The target is a metallo-beta-lactamase domain-containing protein from Anaeromicrobium.

Target sequence: MKLKRFVVGSLDTNAYVIYDEDSLKGCIIDPGDNGKVISNFIDQKNILLESIILTHCHYDHIGAVEYLRNKYKSKVYIHELDEDGLISSEINRSKYHNKGIEFKGHIRLKEKDIINVGSINMEVIHTPGHTPGSICLYIKKEKIIFTGDTIFDTDIGRMDLPGGSVRDMAYSLDKLDKRLNNDVTIYPGHDISATMEYVRKHNREFLEYKK

Starting nanobody binder, numbered sequentially along the chain: QVQLQESGGGLVAAGGSLRLSCAASGNDVKFSTMGWYRQAPGKERELVASIVDDGYANYADSVKGRFTISRDNAKNTVYLAMASLKPEDTAVYYCAAIGLKRRPGRRITMSSYDYWGQGTQVTVSS

Computed backbone of the complex, before any changes:
């Protein structure tokens, strides 16, 4: 498996391209912006971009979906509890940032769904709190998890935007604490990656909020 | 250097109304979040309301339905319209703000606020 991170847009969103080296089947997680730069890499590597997978509906994670889907005919995945954010620039907050992002034609995800990228198996873990439909994408074999805006190296996601919930976040953090061994590496929606060992040592909110 | 200045405090009878204003002066700094905190005598400072730069607001349960926060991004000013005031609302009210350089997506706490005003007294007489 290969992983390429792009830091995109005005909020420095992490867009992750993942592909199977043998089949060249690939996906992208949270293509927030810079569709052309991302597509140049995809074309250079001859990646078959089959899937666009959204950790949640906020505008800074979805801004290049239309560009990439139109170019590669990729399927777009989002959790069912965030799907309305794709058709509403108000819900995804793009309206208030002069962007107006709205589109249709997605596939719904639920807890425990598996997305296959060649031989790569990604498990959907529903982790509401930042948004109602926030998910993590767990690749157990590779010991990595894409956490969107749920957990970071030293903080948890904000819950003060529409649909945010302190109660849901607490249950989601408890779920993650029970699922993830210390050797699993988180790849968040912003900023640097960290091991779960580092998170358990340095992310006091993760420790204090989980229940 | 950024300075926040509150105004509009004072003495008001129970059931009355007040409107607080807070204007930023100094360097041309933009804010992601602005808010109002209050501190009653002998109590901890507590969140009253906050508002993000896109206009979405949060309220403490004790003020929901009575207080309205708003902001004017062009003037770097935040407002708190207070209605149906109770003696329990008596406190020093502080304006606070978070600069745009704060890392995206992360939880906001009282320690996240970069700038604080000097406070304005609100006294609600019974």
């Amino acid at each position: 498996m290969k992983l390429k991170r792009f830091v995109v847009g005005s909020l420095d969103t992490n867009a992750y391209v993942i592909y199977d080296e043998d089949s060249l089947k690939g996906c992208i997680i949270d293509p927030g912006d810079n569709g052309k730069v991302i597509s140049n890499f995809i074309d250079q590597k001859n990646i078959l971009l089959e899937s666009i997978i959204l950790t949640h509906c906020h505008y800074d994670h979805i801004g290049a979906v239309e560009y990439l889907r139109n170019k590669y005919k990729s399927k777009v995945y989002i959790h069912e509890l965030d799907e309305d954010g794709l058709i509403s620039s108000e819900i995804n907050r793009s309206k208030y940032h002069n962007k107006g992002i709205e589109f249709k034609g997605h596939i719904r995800l639920k807890e425990k769904d598996i997305i296959n990228v060649g031989s790569i198996n990604m498990e959907v873990i529903h982790t509401p709190g930042h948004t109602p439909g926030s998910i993590c994408l767990y690749i157990k074999k590779e010991k990595i998890i894409f956490t969107g805006d749920t957990i970071f190296d030293t903080d948890i996601g904000r819950m003060d935007l529409p649909g945010g919930s302190v109660r849901d976040m607490a249950y989601s953090l408890d779920k993650l604490d029970k699922r993830l061994n210390n050797d699993v590496t988180i790849y968040p929606g912003h900023d640097i990656s960290a091991t779960m060992e580092y998170v358990r040592k340095h992310n006091r909110e993760f420790l204090e909020y989980k229940k | 250097q950024v300075q926040l200045q509150e105004s509009g405090g004072g003495l008001v009878a129970a059931g009355g109304s007040l409107r607080l204003s807070c204007a930023a002066s100094g360097n041309d700094v933009k804010f992601s979040t602005m808010g109002w905190y209050r501190q009653a005598p002998g109590k901890e400072r507590e969140l009253v309301a906050s508002i993000v730069d896109d206009g979405y607001a949060n309220y403490a349960d004790s003020v929901k339905g009575r207080f309205t926060i708003s902001r004017d991004n062009a003037k770097n000013t935040v407002y708190l319209a207070m209605a149906s005031l109770k003696p329990e609302d008596t406190a020093v009210y502080y304006c606070a703000a978070i600069g745009l350089k704060r890392r995206p997506g992360r939880r906001i706490t009282m320690s996240s606020y970069d700038y604080w005003g000097q406070g304005t007294q609100v006294t609600v007489s019974s």

None of these binders has been made or tested, so every structure and binding effect is a prediction.

## Candidate 1

Problem: What happens to binding if we go with R106G in the starting binder, our first incumbent?

Solution: Predicted binding gets weaker. The binder's Arg106, in CDR3, lies against the target's Phe152 and Asp155 and forms salt bridges with the loop residues Asp153, Asp155 and Asp191. With glycine, the model finds no reliable placement for the binder. The likely cause is the loss of a long, positive side chain suited to this acidic patch. The incumbent stays.

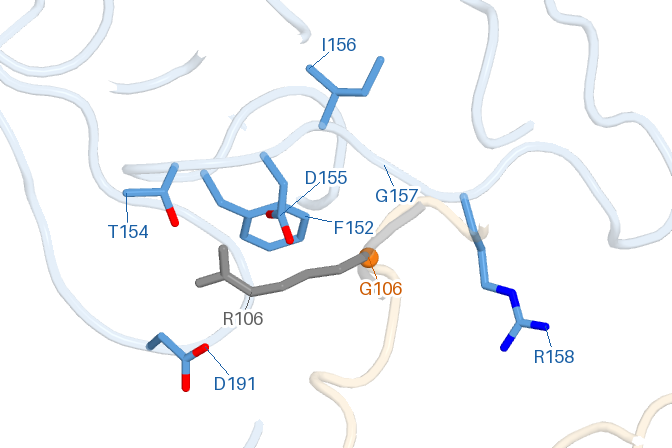
R106G near the target's Phe152, Asp155 and Asp191, with the old side chain in gray, the new one in orange and target residues in blue. Dashes in these pictures mark polar contacts in a single prediction; the text goes by what most predictions agree on, which may be fewer bonds.

## Candidate 2

Problem: What consequence does G105S have for binding to the target?

Solution: Essentially none is predicted. The binder's Gly105, in CDR3, makes a backbone-to-backbone hydrogen bond with the target's Arg158. Serine keeps it, touches the target's Asp149, and hydrogen-bonds to Asp149 and His190. These additions may only repay the cost of taking polar groups out of water. The change is not kept.

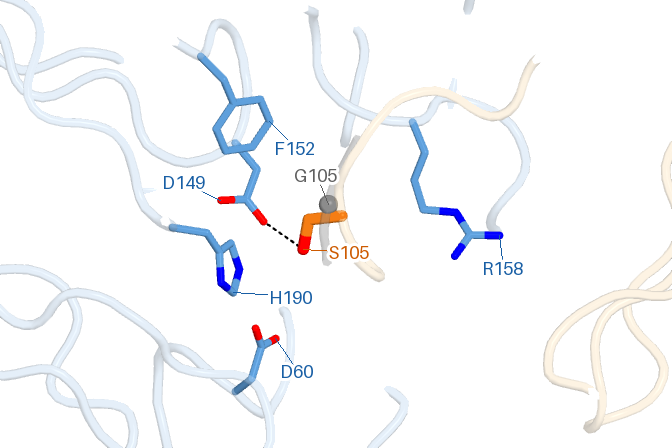
R106's neighbor in the binder undergoing G105S, near the target's Asp149, Arg158 and His190.

## Candidate 3

Problem: What's the likely effect of R106Q?

Solution: A large predicted loss in binding. Glutamine is fairly long and can donate hydrogen bonds, but it is neutral and cannot reproduce arginine's salt bridges to the target's aspartates. The binder's placement becomes too uncertain to read new contacts. Polarity alone seems insufficient here, and the incumbent stands.

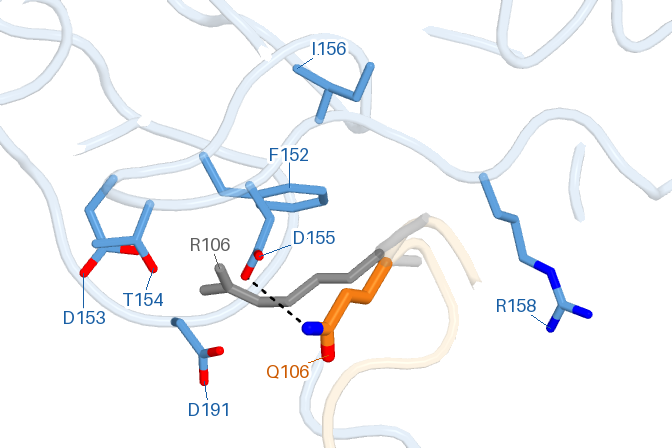
R106Q beside the target's Phe152, Asp153, Asp155 and Asp191.

## Candidate 4

Problem: Could Y56F/I108A cost the binder some of its grip on the target?

Solution: Yes, the predicted grip loosens sharply. The binder's Tyr56, in CDR2, rests on the target's Asp160, Leu161 and Pro162, while its Ile108, in CDR3, leans on the target's Arg158. The changes remove a hydroxyl from the first and most of the nonpolar bulk from the second. No dependable docked structure emerges, and the blame cannot be divided between them. Both are dropped.

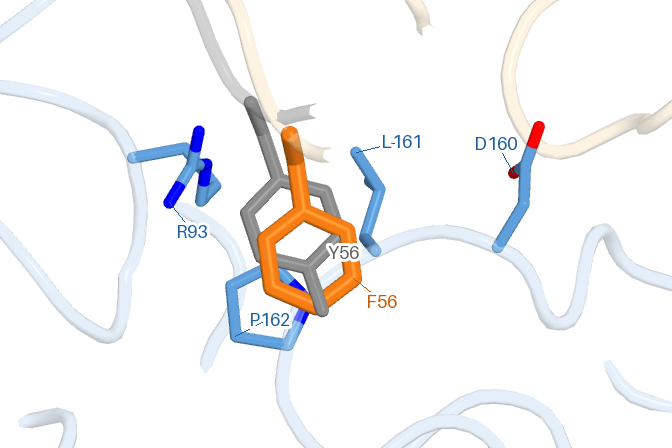
Y56F with the target's Arg93, Asp160, Leu161 and Pro162.

## Candidate 5

Problem: Does binding get worse or better with Y56H/R106Q?

Solution: Much worse, the prediction says. Histidine offers a smaller, more polar ring where the binder's Tyr56 meets the target's Leu161 and Pro162, and glutamine removes the charge at position 106. The model again cannot place the binder with any certainty. R106Q is already very damaging alone, so we learn little about histidine. Neither change is kept.

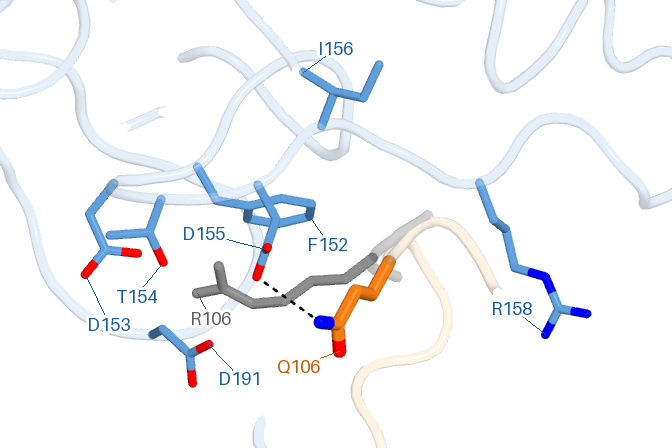
R106Q, one of this candidate's changes, near the target's Asp153, Asp155 and Asp191.

## Candidate 6

Problem: What happens to binding if we go with T109N?

Solution: Nothing really; predicted binding is roughly unchanged. The binder's Thr109, in CDR3, only grazes Glu205 on a target helix, whereas asparagine hydrogen-bonds to it. That glutamate already has a salt bridge with the binder's Arg107, so a further neutral partner may add little. Threonine stays.

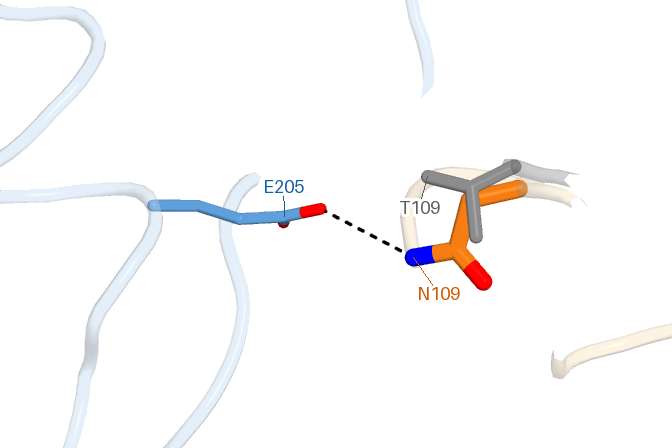
T109N next to the target's Glu205.

## Candidate 7

Problem: What consequence does K30S have for binding?

Solution: Binding is predicted to become stronger. Neither lysine nor serine at this CDR1 position keeps a lasting contact with the target, so the contacts do not explain the gain. Removing a long, charged side chain might act indirectly on the binder's loop. This candidate becomes the incumbent.

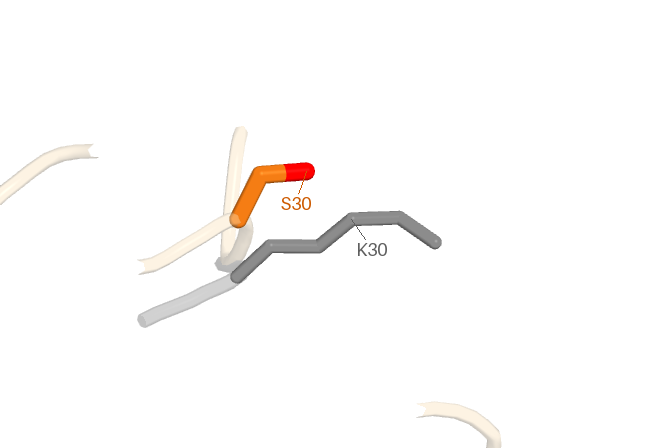
K30S, with no target residue close enough to be drawn.

## Candidate 8

Problem: What's the likely effect of M110E?

Solution: Likely no real change in predicted binding. Position 110, in the binder's CDR3, does not consistently reach the target as either methionine or glutamate. Elsewhere, the binder's Arg103 loses a salt bridge with the target's Asp155 at no evident net cost. The incumbent keeps methionine.

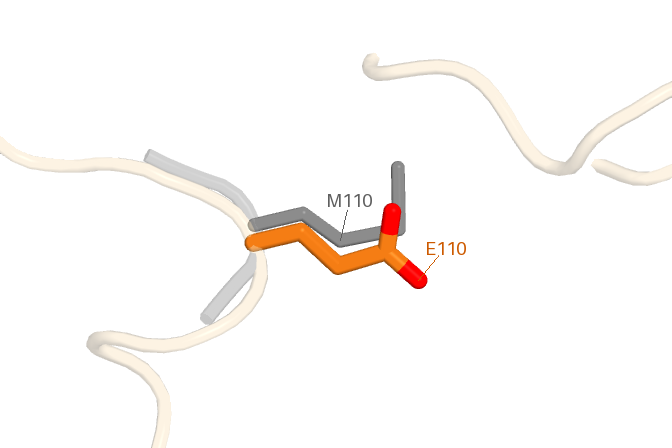
M110E, with no target residue near enough to show.

## Candidate 9

Problem: Could R106G cost the binder some of its grip now that it carries Ser30?

Solution: Yes, the modelled grip loosens. Arginine's contacts with the target's acidic patch disappear, including a hydrogen bond to Thr154 seen in this incumbent. The binder shifts, and Gly106 makes a backbone hydrogen bond with the target's Ile156.

The binder's Arg103 picks up the target's Asp191, its Pro104 moves from the target's Leu11 and His190 to Arg158, and its Gly105 loses the backbone bond to Arg158. The rearrangement apparently cannot make up for the missing arginine, so the incumbent stays.

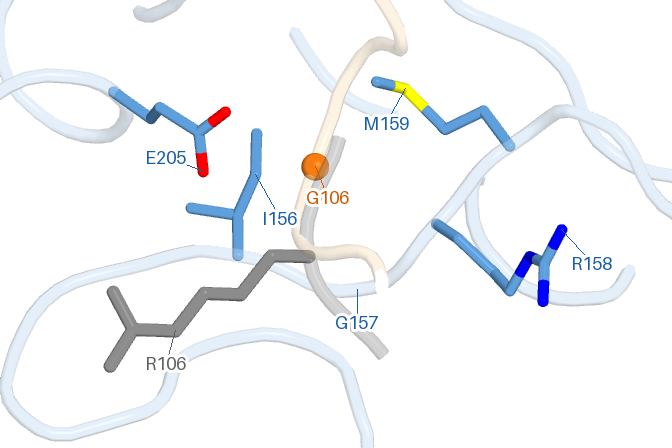
R106G with the old binder laid onto the new pose, near the target's Ile156, Gly157, Arg158 and Met159.

## Candidate 10

Problem: Does binding get worse or better with S32G?

Solution: Better, according to the prediction. Neither serine nor glycine at this CDR1 position holds on to the target, but the binder's neighboring Thr33 gains a hydrogen bond to the target's Arg158. Glycine permits backbone angles that other residues disfavor, which may let the threonine settle into place. The new incumbent carries K30S/S32G.

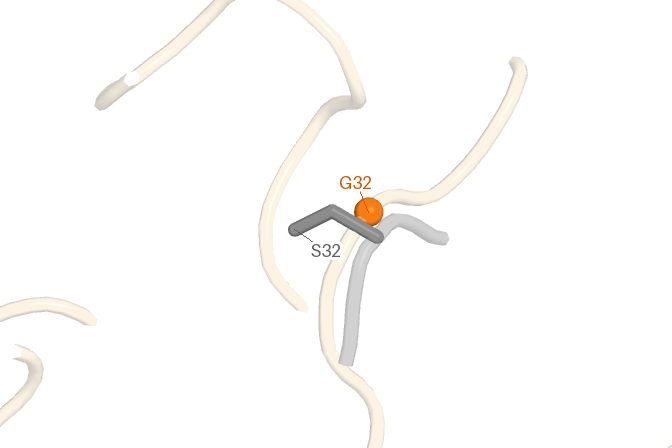
S32G, with no target residue within drawing distance.

## Candidate 11

Problem: What happens to binding if we go with R106S?

Solution: Predicted binding gets much weaker. Serine hydrogen-bonds to the target's Asp155, but it is too short to cover Phe152 and has no charge for the salt bridges. The binder's Arg103 partly fills in, pairing with the target's Asp153 and touching Phe152 and Asp191. Meanwhile, the binder's Lys101 loses its contact with the target's Ser10 and its salt bridge with Asp12. A nearby arginine seems a poor substitute for one at position 106, and the change is discarded.

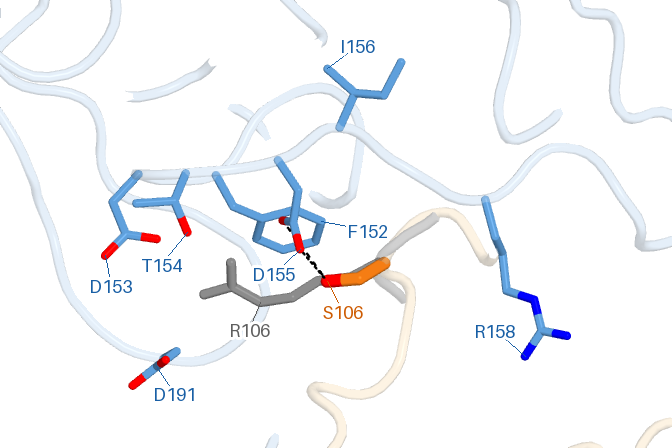
R106S among the target's Phe152, Asp153, Asp155 and Asp191.

## Candidate 12

Problem: What consequence does D53R have for binding?

Solution: Binding is expected to become far weaker. The binder's Asp53, in CDR2, just brushes His97 on a target helix, and arginine finds no stable partner. The binder's Lys101 also lets go of the target's Ser10 and Asp12. So faint an original contact hardly explains so large a loss; the bulkier, oppositely charged residue may disturb the binder's loops. Aspartate stays.

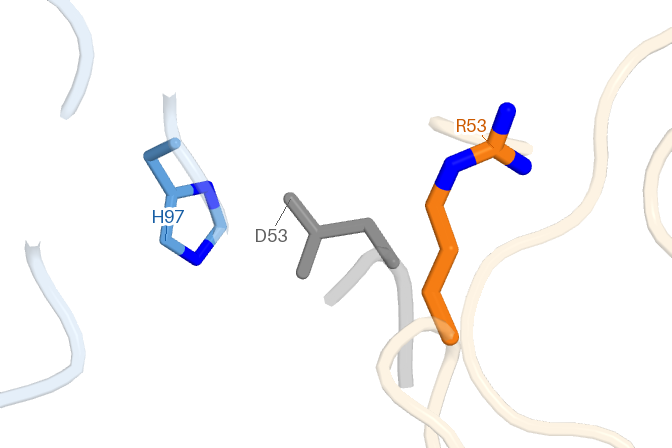
D53R near the target's His97.

## Candidate 13

Problem: What's the likely effect of V52I/G99L?

Solution: Likely a gain in predicted binding. In the binder's CDR2, Ile52 sits against the target's Leu161 as valine does, but offers a little more nonpolar surface. Position 99, in CDR3, makes no persistent target contact as glycine or leucine. The binder's Tyr56 also trades contact with the target's Asp160 for Arg93.

Closer packing or a stiffer CDR3 could contribute, but neither change is tried alone, so neither earns the credit. Both join the incumbent.

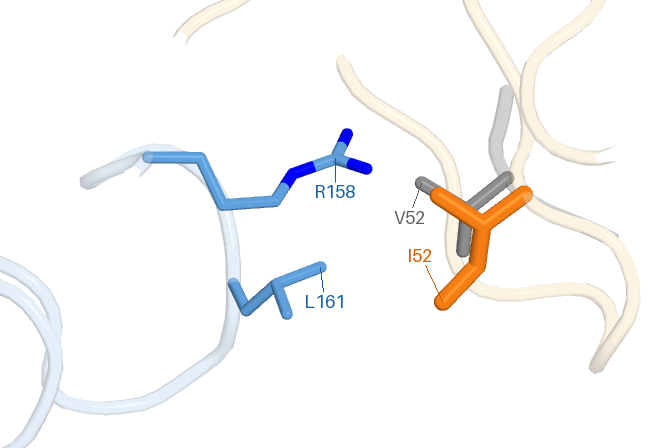
V52I beside the target's Arg158 and Leu161.

## Candidate 14

Problem: Could I52Q cost the binder some of its grip?

Solution: Yes, the predicted grip loosens. Glutamine still touches the target's Leu161 and adds a hydrogen bond to Arg158. However, the binder's Thr33 loses its own bond to Arg158, and its Lys101 no longer lies against the target's Asp12. The new bond thus seems merely to replace an old one, while a polar amide probably suits leucine less well than valine or isoleucine does. Ile52 stays.

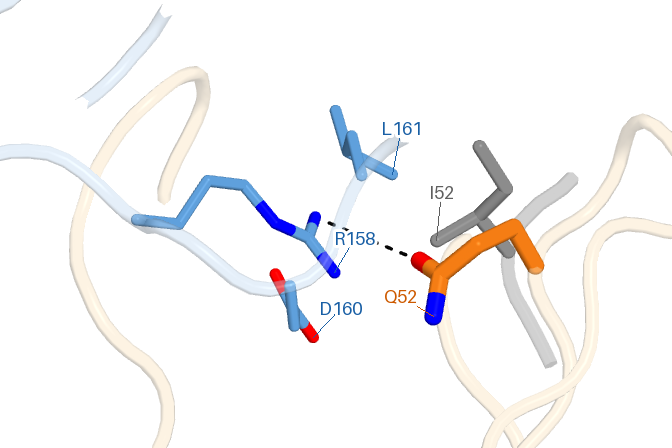
I52Q with the target's Arg158, Asp160 and Leu161.

## Candidate 15

Problem: Does binding get worse or better with R106F?

Solution: Far worse, by the prediction. The ring makes contact with the target's Phe152, Asp155, His190 and Asp191, but arginine's salt bridges and its hydrogen bond to Thr154 vanish. The binder's Leu100 also leaves the target's Leu11, and its Lys101 stops resting on Ser10 and Asp12. Filling the space without balancing its negative charge appears inadequate. The incumbent stands.

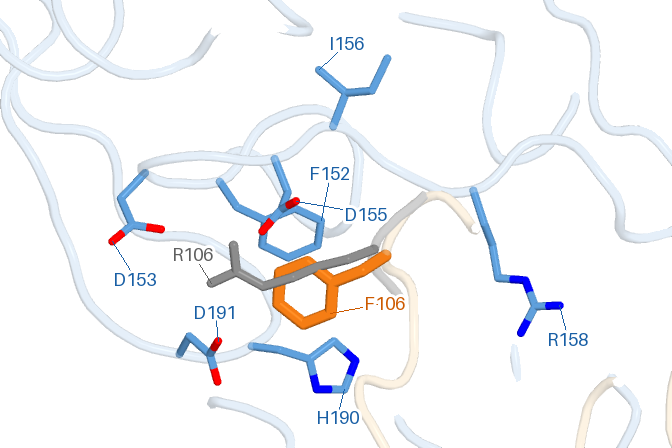
R106F among the target's Phe152, Asp155, His190 and Asp191.

## Candidate 16

Problem: What happens to binding if we go with S30T?

Solution: Predicted binding stays about the same. Threonine, like serine, makes no regular contact with the target from this CDR1 position. Either small, neutral side chain seems acceptable in place of the original lysine. The incumbent keeps serine.

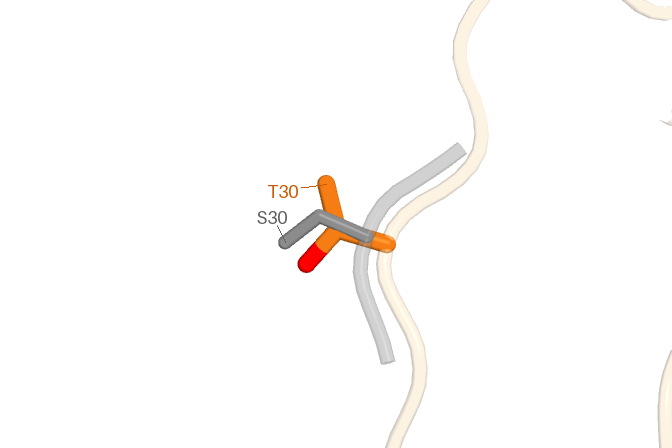
S30T, with no target residue close enough to appear.

## Candidate 17

Problem: What consequence does R106Y have for binding?

Solution: Computed binding becomes much weaker. Tyrosine lies against the target's Phe152, Asp155 and Asp191 and hydrogen-bonds to Asp191, but it forms no salt bridges. Contacts also lapse between the binder's Asp54, Tyr56 and Leu100 and the target's His97, Arg93 and Leu11, respectively. A hydroxyl apparently cannot stand in for a positive charge, and the change is not kept.

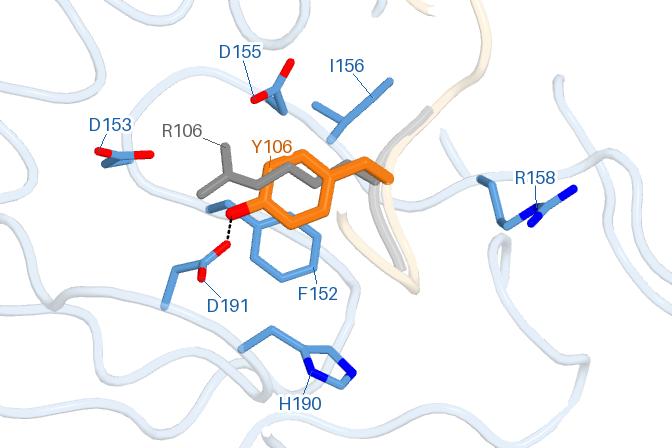
R106Y near the target's Phe152, Asp155 and Asp191.

## What the target wants

The best design overall carries K30S/S32G/V52I/G99L. It is predicted to bind far better than the starting binder, although its modelled interface is only moderately certain.

Final sequence: QVQLQESGGGLVAAGGSLRLSCAASGNDVSFGTMGWYRQAPGKERELVASIIDDGYANYADSVKGRFTISRDNAKNTVYLAMASLKPEDTAVYYCAAILLKRRPGRRITMSSYDYWGQGTQVTVSS

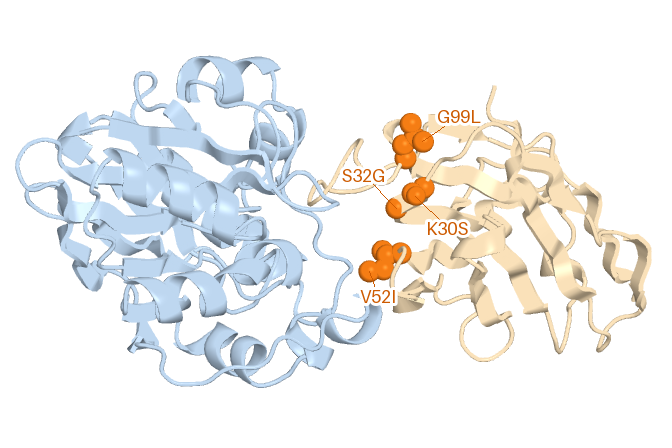
The whole final complex, with the target in pale blue, the binder in pale orange and the side chains that differ from the start as orange spheres.

Above all, the predictions favor arginine at binder position 106, where a long, positive side chain meets the target's Asp153, Asp155 and Asp191. Every replacement tried is neutral and weakens predicted binding, whether small, polar or aromatic.

Other CDR3 residues extend the modelled interface, though most are never varied. The binder's Arg107 pairs with the target's Glu205 and contacts Ile156, Met159 and Tyr209, while its Lys101 and Arg103 pair with the target's Asp12 and Asp155. The binder's Leu100 and Pro104 cover the target's Leu11, and its Gly105 bonds to the backbone of Arg158.

In CDR2, the predictions favor a branched, nonpolar residue at position 52 against the target's Leu161. The binder retains Asp54 opposite the target's Arg93, Tyr56 over Leu161 and Pro162, and Asn58 bonded to the backbone of Asp160. In CDR1, they favor serine or threonine at 30 and glycine at 32, with the binder's Thr33 reaching the target's Arg158. Leu99 is supported only together with Ile52.

The predictions argue against removing the charge at 106, putting glutamine at 52 or arginine at 53, and combining Y56F with I108A. Extra hydrogen bonds from positions 105 and 109 bring no clear predicted benefit, so a new contact is best judged together with what it costs.